Interviewer: The target is a UspA domain-containing protein from Chloroflexota: MSERILIPLDGSRSSEAAIYQVMNLLCDIKPTETTEIVLLEVIKPLVKHIPVEGGVVDISGEEDELEMMKDNACQYLKETTGKLKLMGVGVSCEVIVSQNGESTADTIIRAEKELNGNLVVMSLPEKHGLKHWTAHHMAETVLDKGSVPVIMVSAHN

The starting nanobody, numbered sequentially along its chain, is: QVQLVESGGGLVQAGGSLRLSCAASGSITRIFRMGWYRQAPGKQRELVAAINTGGRTKYADSVKGRFTISRDNAKNTVYLQMNSLKPGDTAVYYCNLIASVDGDPEDYWGQGTQVTVSS

Backbone model:
Amino acid sequence: MSERILIPLDGSRSSEAAIYQVMNLLCDIKPTETTEIVLLEVIKPLVKHIPVEGGVVDISGEEDELEMMKDNACQYLKETTGKLKLMGVGVSCEVIVSQNGESTADTIIRAEKELNGNLVVMSLPEKHGLKHWTAHHMAETVLDKGSVPVIMVSAHN
Amino acid sequence: QVQLVESGGGLVQAGGSLRLSCAASGSITRIFRMGWYRQAPGKQRELVAAINTGGRTKYADSVKGRFTISRDNAKNTVYLQMNSLKPGDTAVYYCNLIASVDGDPEDYWGQGTQVTVSS
Repeated sequence: MSERILIPLDGSRSSEAAIYQVMNLLCDIKPTETTEIVLLEVIKPLVKHIPVEGGVVDISGEEDELEMMKDNACQYLKETTGKLKLMGVGVSCEVIVSQNGESTADTIIRAEKELNGNLVVMSLPEKHGLKHWTAHHMAETVLDKGSVPVIMVSAHN
Repeated sequence: QVQLVESGGGLVQAGGSLRLSCAASGSITRIFRMGWYRQAPGKQRELVAAINTGGRTKYADSVKGRFTISRDNAKNTVYLQMNSLKPGDTAVYYCNLIASVDGDPEDYWGQGTQVTVSS
């Protein structure tokens, strides 16, 4: 039976804390050879805000901007897999682009199905504030509207 | 907040060279792309060159072979080396940054630096 654990990352130290918590969990549970970890990052197409006389004009970002952002995400995820490959488990990375008005949470929920995920592990910032509330709301949405269990871990770093 | 400080503009004779720099500062979590746009009077702002953290570049066709974009990741600074300048390169040059501060990536713009190429 294969297990696919999804870990959404955004490049922040707080999101990466989930990696260390998953590593601790795997040491305790002794995962099977079919256990796979998927590091994923959500990329939202950019809306550019171009200053003009008297205001700002919003235009859709160009295709090359999205491709450069996807390249950054891909490289970030690949470099980050090195931490988990020392654990002897299967590790892969996925860059998921949000569709037509999807929130980050909606995109993660779609990824659960597309990637055949069984579990989502998300990190919350330890301190209170806007970042903590936004991350908490996102995790609650993924739990409430998603199709798989969600483990929320505290970021201590 | 995010600040972009441009420098290196000025007046130069055709065939000359200039080097622009743009340093990004502030509470930046992650940089995705930095680049340069330019706007001549009566024209729309257009991409000149861009670079991501992995070194992938994009150039406008009109500047290929003459302009080189480079980046100092440690200083969050982007440079534009402009060689073989032509009067048609006259414009205000704006630094553009795609970065995350505390959420989804956004774009940020500098105030612009004037480049004037005389014949």

All structures and binding outcomes here are predictions, with no measurements behind them.

What does p.Asn52Gly do in the nanobody's CDR2?

Designer: Predicted affinity increases, and this mutant becomes the template. Asn52 lay against target Met68 and hydrogen-bonded to its backbone, whereas glycine only grazes it. Binder Tyr37 gains contact with target Lys48, but other packing is lost. The contacts do not explain the gain; perhaps less bulk lets the loop settle against the helix.

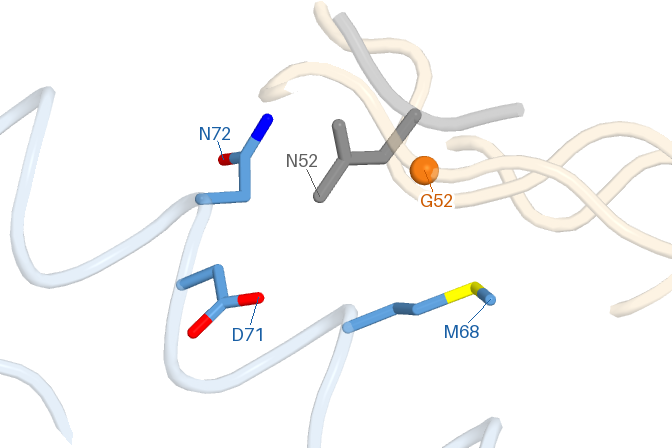
Replacement p.Asn52Gly beside Met68, Asp71 and Asn72, with the old side chain gray, the new one orange and target residues blue. Only one of the repeated predictions is pictured each time, with dashes for its possible hydrogen bonds; the text counts only contacts that most of the models share.

Interviewer: What about p.Arg30Leu in CDR1, p.Lys58Tyr in CDR2 and p.Pro105Leu in CDR3?

Designer: Predicted affinity falls sharply, and no reliable complex emerges. In the template, Arg30 forms a salt bridge with target Glu41, hydrogen-bonds to Asn72 and the Asp10 backbone, and rests on Tyr76. Leucine cannot supply those polar bonds. However, Lys58 and Pro105 also touched the target, at Asp64 and Met69 respectively, so the cause remains open.

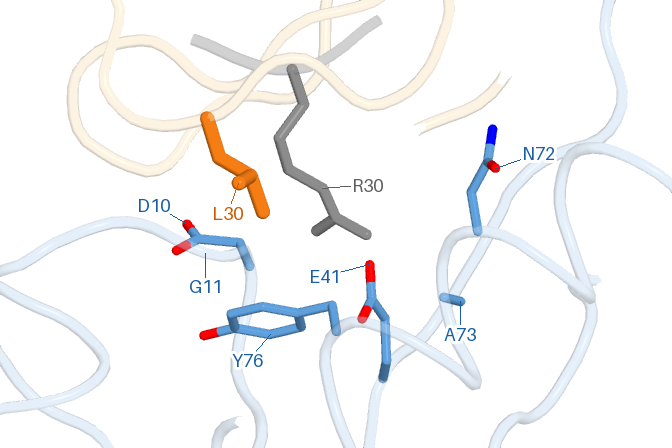
Replacement p.Arg30Leu near target Asp10, Glu41, Asn72 and Tyr76.

Interviewer: And p.Arg30Lys with p.Arg33Gln in CDR1, plus p.Arg56Ile in CDR2?

Designer: This mutant is predicted to bind far more weakly, with no dependable pose. Lysine keeps the charge at 30 but lacks arginine's branched hydrogen-bonding head. Arg33 paired with target Asp64 and Glu65, and Arg56 with Asp71. Neutralizing both may be costly against such an acidic helix.

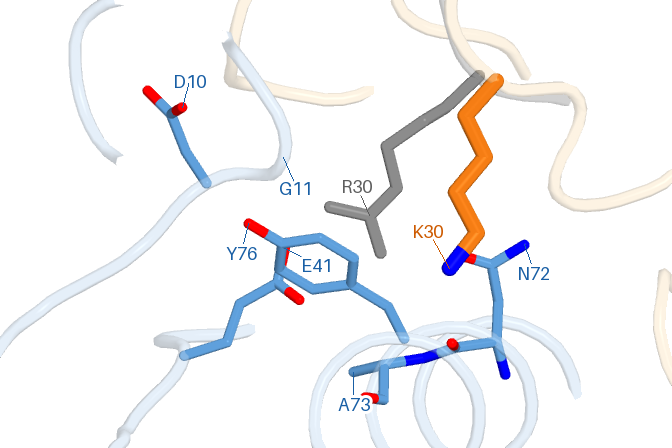
Replacement p.Arg30Lys laid onto the template's pose, near target Asp10, Glu41 and Asn72.

Interviewer: How does p.Arg30Val fare alongside p.Lys58Arg and CDR3's p.Ile98Gln?

Designer: Predicted affinity drops steeply, and the binder's placement is uncertain. Position 58 stays positive, but short, neutral valine cannot reproduce Arg30's bonds. Glutamine also puts a polar group where Ile98 met target Leu46 and Glu65. Their separate effects are unknown.

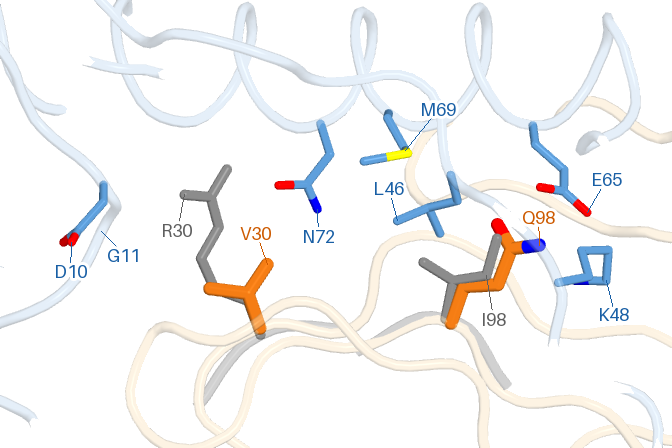
Replacements p.Arg30Val and p.Ile98Gln laid onto the template's pose, near target Asp10, Leu46, Glu65 and Asn72.

Interviewer: What happens with p.Thr53Ser and p.Thr57Trp in CDR2, plus p.Asn96Arg in CDR3?

Designer: Predicted affinity decreases. Serine preserves Thr53's hydrogen bond to target Asn72, and position 57 still only brushes Met68. Arg96 gains a salt bridge with target Glu65, but exchanges asparagine's hydrogen bond to Lys48 for a nearby like charge. Binder Tyr37 also loses its contacts with Lys48 and Glu65. Disturbing this polar cluster may outweigh the new pairing.

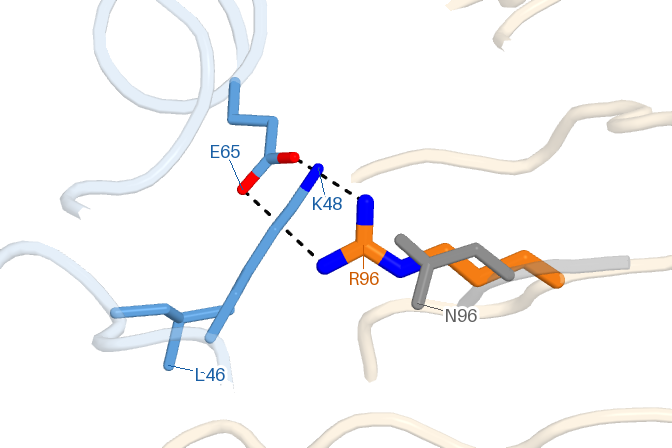
Replacement p.Asn96Arg beside target Leu46, Lys48 and Glu65.

Interviewer: What does p.Ile51Tyr do in CDR2?

Designer: Predicted affinity is essentially unchanged, so the template stays. Both side chains merely skim target Met68. Binder Ala50 and Thr53 pick up packing against the helix, without evident benefit.

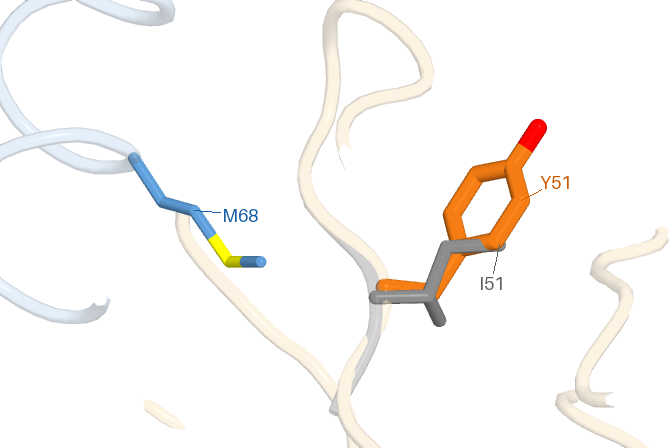
Replacement p.Ile51Tyr near target Met68.

Interviewer: And p.Arg30Met alone?

Designer: Predicted affinity decreases greatly. Methionine lies against target Asn72 and Tyr76, but the Glu41 salt bridge and the hydrogen bonds to Asp10 and Asn72 disappear. This isolates position 30 and suggests that packing cannot substitute for arginine's charged head, which fits the earlier mutants replacing it.

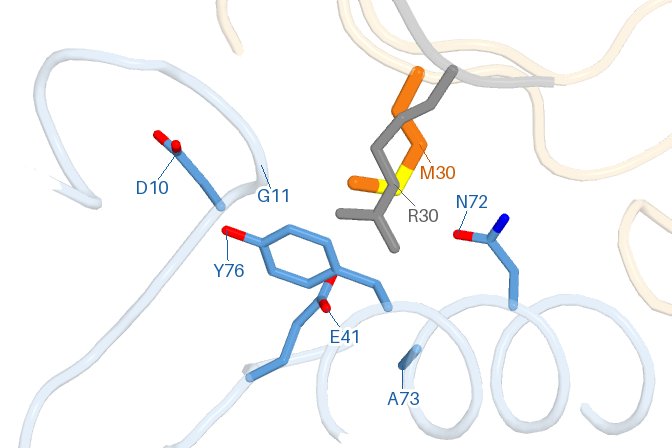
Replacement p.Arg30Met near target Asp10, Glu41, Asn72 and Tyr76.

Interviewer: What about p.Ile51Ala?

Designer: Predicted affinity holds steady. Alanine, like isoleucine, scarcely reaches target Met68. With both larger and smaller side chains tolerated, this position seems to contribute little to the interface.

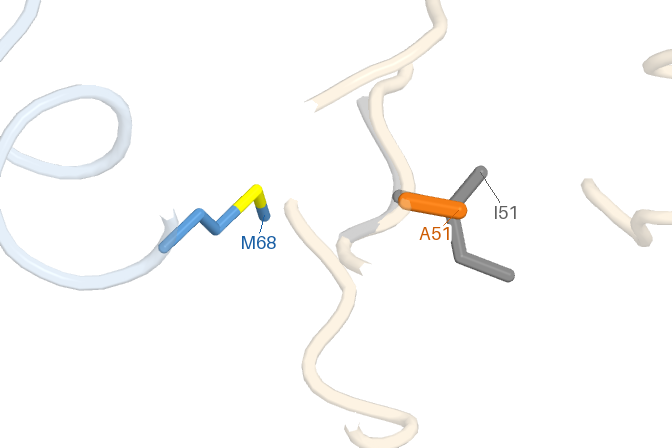
Replacement p.Ile51Ala near target Met68.

Interviewer: How does p.Asp107Gln fare in CDR3?

Designer: It is predicted to bind about as tightly as the template, which is retained. Glutamine keeps aspartate's packing against target Lys48 and adds hydrogen bonds to that lysine and the Val47 backbone. Meanwhile, binder Tyr37 switches its hydrogen bond from Glu65 to Lys48. The gains and losses may cancel, and a negative charge at 107 appears dispensable.

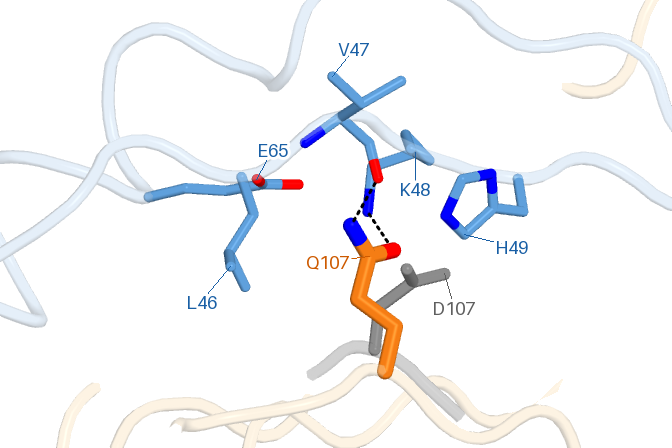
Replacement p.Asp107Gln beside target Val47, Lys48 and His49.

Interviewer: Suppose p.Asp107Gln comes with p.Arg33His and CDR2's p.Ala50Phe?

Designer: There is little change in predicted affinity, and none is carried forward. His33 gives up arginine's salt bridges with target Asp64 and Glu65, but hydrogen-bonds to Glu65, still touches Met68, and removes a positive charge near Lys48. Phe50 presses on Glu65 and Met68, which alanine hardly did, and Gln107 bonds to the His49 backbone. In this combination, at least, Arg33 is replaceable.

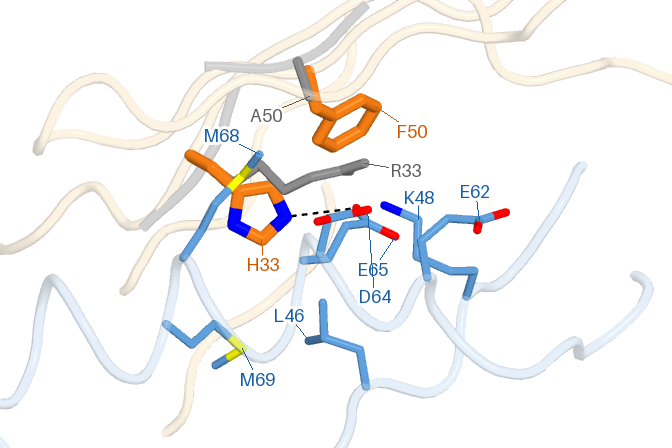
Replacements p.Arg33His and p.Ala50Phe near target Lys48, Asp64, Glu65 and Met68.

Interviewer: What about p.Gly52Met with CDR3's p.Ile98Phe and p.Asp102Gln?

Designer: Much weaker binding is predicted, without a trustworthy pose. Methionine adds bulk beside target Met68, phenylalanine enlarges the side chain facing Leu46 and Glu65, and glutamine removes a negative charge beside Lys131. Crowding is plausible, but no single replacement can be blamed.

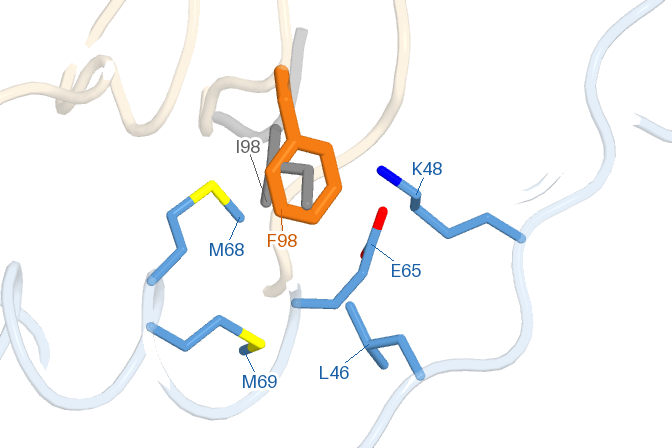
Replacement p.Ile98Phe near target Leu46, Glu65, Met68 and Met69.

Interviewer: And p.Arg56Tyr by itself?

Designer: Predicted affinity falls a long way. Arg56 stretches along target Glu67 and Met68 and forms a salt bridge with Asp71. Tyrosine loses that bridge and makes only glancing contact. This acidic stretch seems to need a long, flexible, positive side chain, consistent with the earlier mutant carrying isoleucine here.

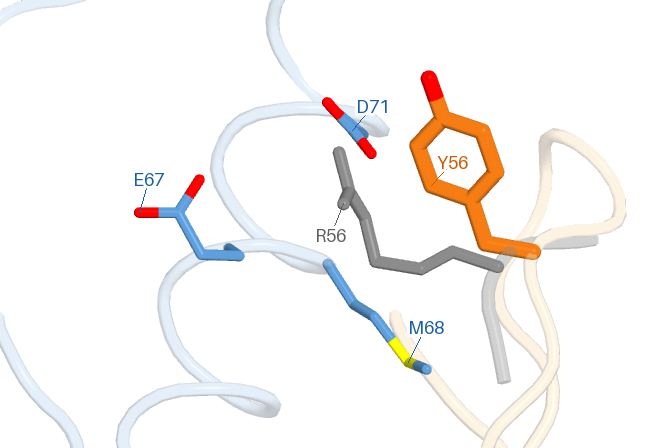
Replacement p.Arg56Tyr beside target Glu67, Met68 and Asp71.

Interviewer: What comes of p.Arg33Phe, p.Thr57Ser and p.Ile98Ala together?

Designer: This mutant is predicted to bind more tightly and becomes the template. Phe33 gives up arginine's salt bridges and its repulsion with target Lys48, and nestles against Leu46, Glu65, Met68 and Met69, a largely hydrophobic patch. Ala98 withdraws from Leu46 and Glu65, possibly making room for the ring. Ser57 remains marginal, while binder Lys58 gains a salt bridge with target Asp64. The credit belongs to the combination.

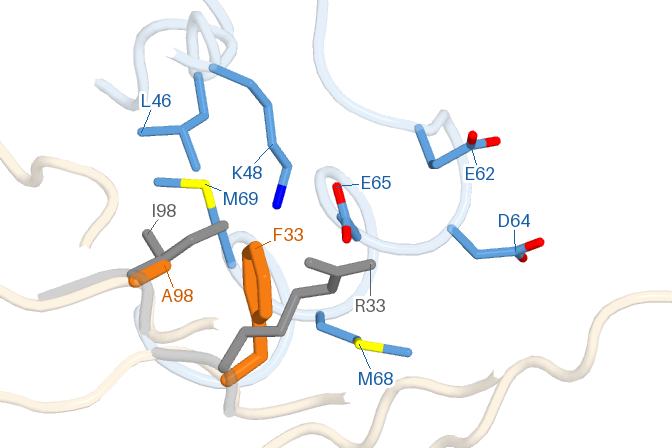
Replacements p.Arg33Phe and p.Ile98Ala near target Leu46, Glu65, Met68 and Met69.

Interviewer: On that template, what about p.Ile51Val, p.Asn96Lys and p.Asp107Tyr?

Designer: Predicted affinity falls. Val51 stays peripheral. Lys96 trades the hydrogen bond to target Lys48 for a salt bridge with Glu65, much as arginine did. Tyr107 leaves Lys48 and the His49 backbone for Leu46 and Glu65, and binder Phe33 loses Leu46. A looser hold on the target strand around Lys48 may be responsible.

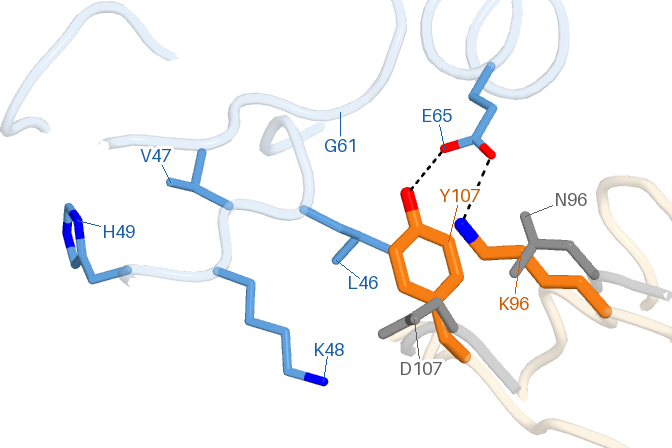
Replacements p.Asp107Tyr and p.Asn96Lys near target Leu46, Lys48, His49 and Glu65.

Interviewer: What does p.Phe32His do in CDR1?

Designer: It is predicted to bind more weakly. Histidine keeps phenylalanine's contacts with target Met69 and Asn72 and adds a hydrogen bond to Asn72, so the contacts alone do not explain the decrease. A more polar ring may be a poorer partner for methionine.

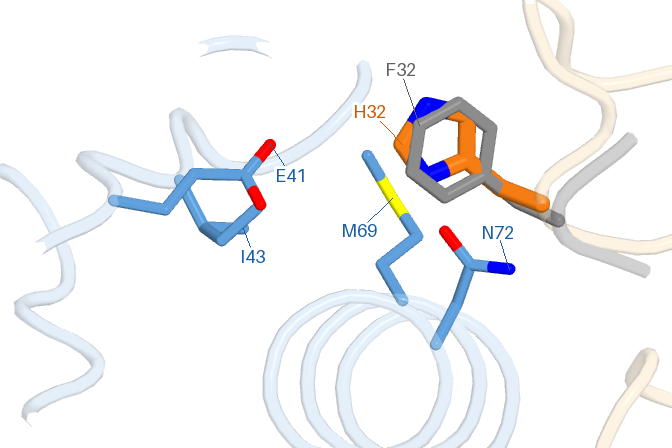
Replacement p.Phe32His near target Ile43, Met69 and Asn72.

Interviewer: And p.Ile51Leu?

Designer: Predicted affinity stays about level, and the template stands. Leucine is just as marginal to target Met68. Elsewhere, binder Trp109 gains contact with target Pro51, while binder Asp104 loses its salt bridge with target Lys44.

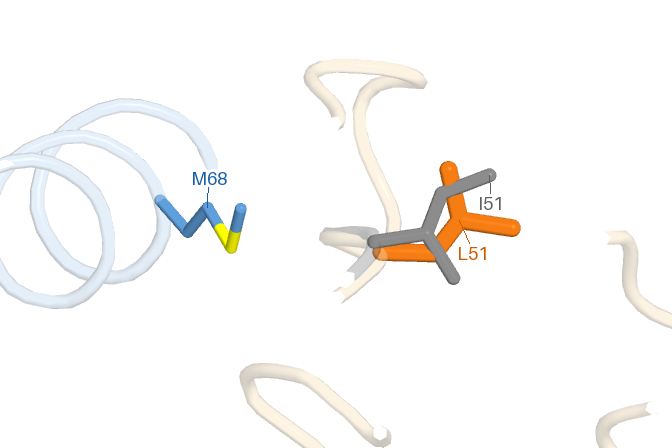
Replacement p.Ile51Leu near target Met68.

Interviewer: What happens with p.Arg30Lys, p.Phe33Gln and p.Arg56Ile?

Designer: Predicted affinity plunges, and no convincing complex forms. The mutant replaces the arginines that pair with target Glu41 and Asp71, and removes the ring against Met68 and Met69. The same residues fared similarly on the previous template. Whether lysine alone could serve at 30 remains unknown.

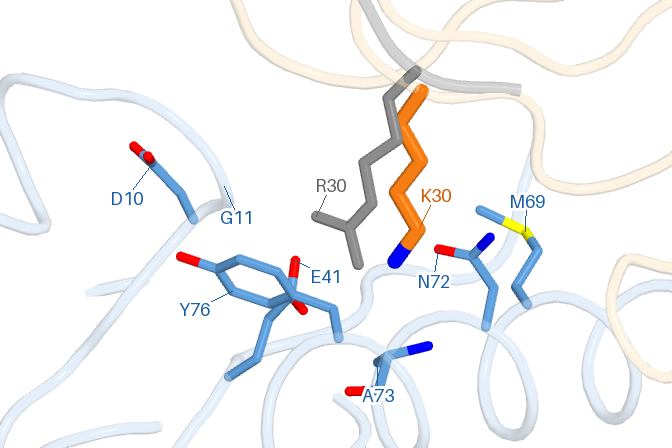
Replacement p.Arg30Lys laid onto the template's pose, near target Asp10, Glu41, Asn72 and Tyr76.

Interviewer: Which design comes out best overall?

Designer: The template carrying p.Arg33Phe, p.Asn52Gly, p.Thr57Ser and p.Ile98Ala. It has a confidently modelled interface and is predicted to bind more tightly than the starting nanobody: QVQLVESGGGLVQAGGSLRLSCAASGSITRIFFMGWYRQAPGKQRELVAAIGTGGRSKYADSVKGRFTISRDNAKNTVYLQMNSLKPGDTAVYYCNLAASVDGDPEDYWGQGTQVTVSS

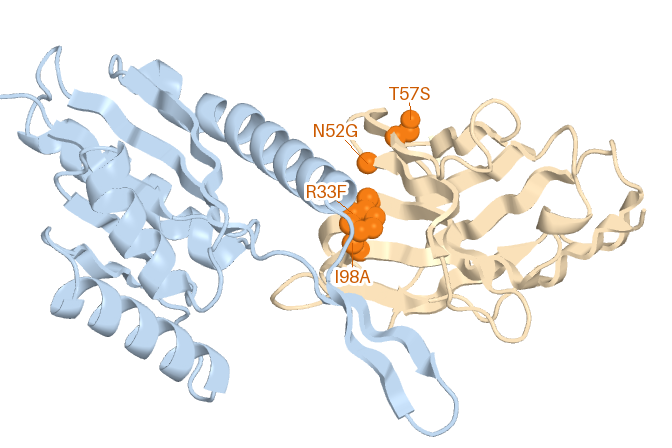
The whole final complex, with the target pale blue, the binder pale orange and side chains differing from the start as orange spheres.

Interviewer: What does this target want from a binder?

Designer: The predictions most clearly favor arginine at binder positions 30 and 56. Arg30 ties together target Asp10, Glu41 and Asn72, while Arg56 pairs with Asp71. A neutral replacement at either, made alone, sharply lowers predicted affinity.

Around target Leu46, Met68 and Met69, they favor hydrophobic rings with small neighbors: binder Phe32, Gly52, and Phe33 combined with Ala98, though that pair is only seen together with Ser57. Along the target strand at Lys48 and His49, they favor a neutral hydrogen-bonding Asn96 and a polar aspartate or glutamine at 107. Binder position 51 tolerates varied sizes.

They argue against a more polar ring at 32 and, less certainly because those replacements come in groups, against positive charge at 96 or extra bulk at 52 and 98. An added hydrogen bond or salt bridge does not by itself raise predicted affinity here.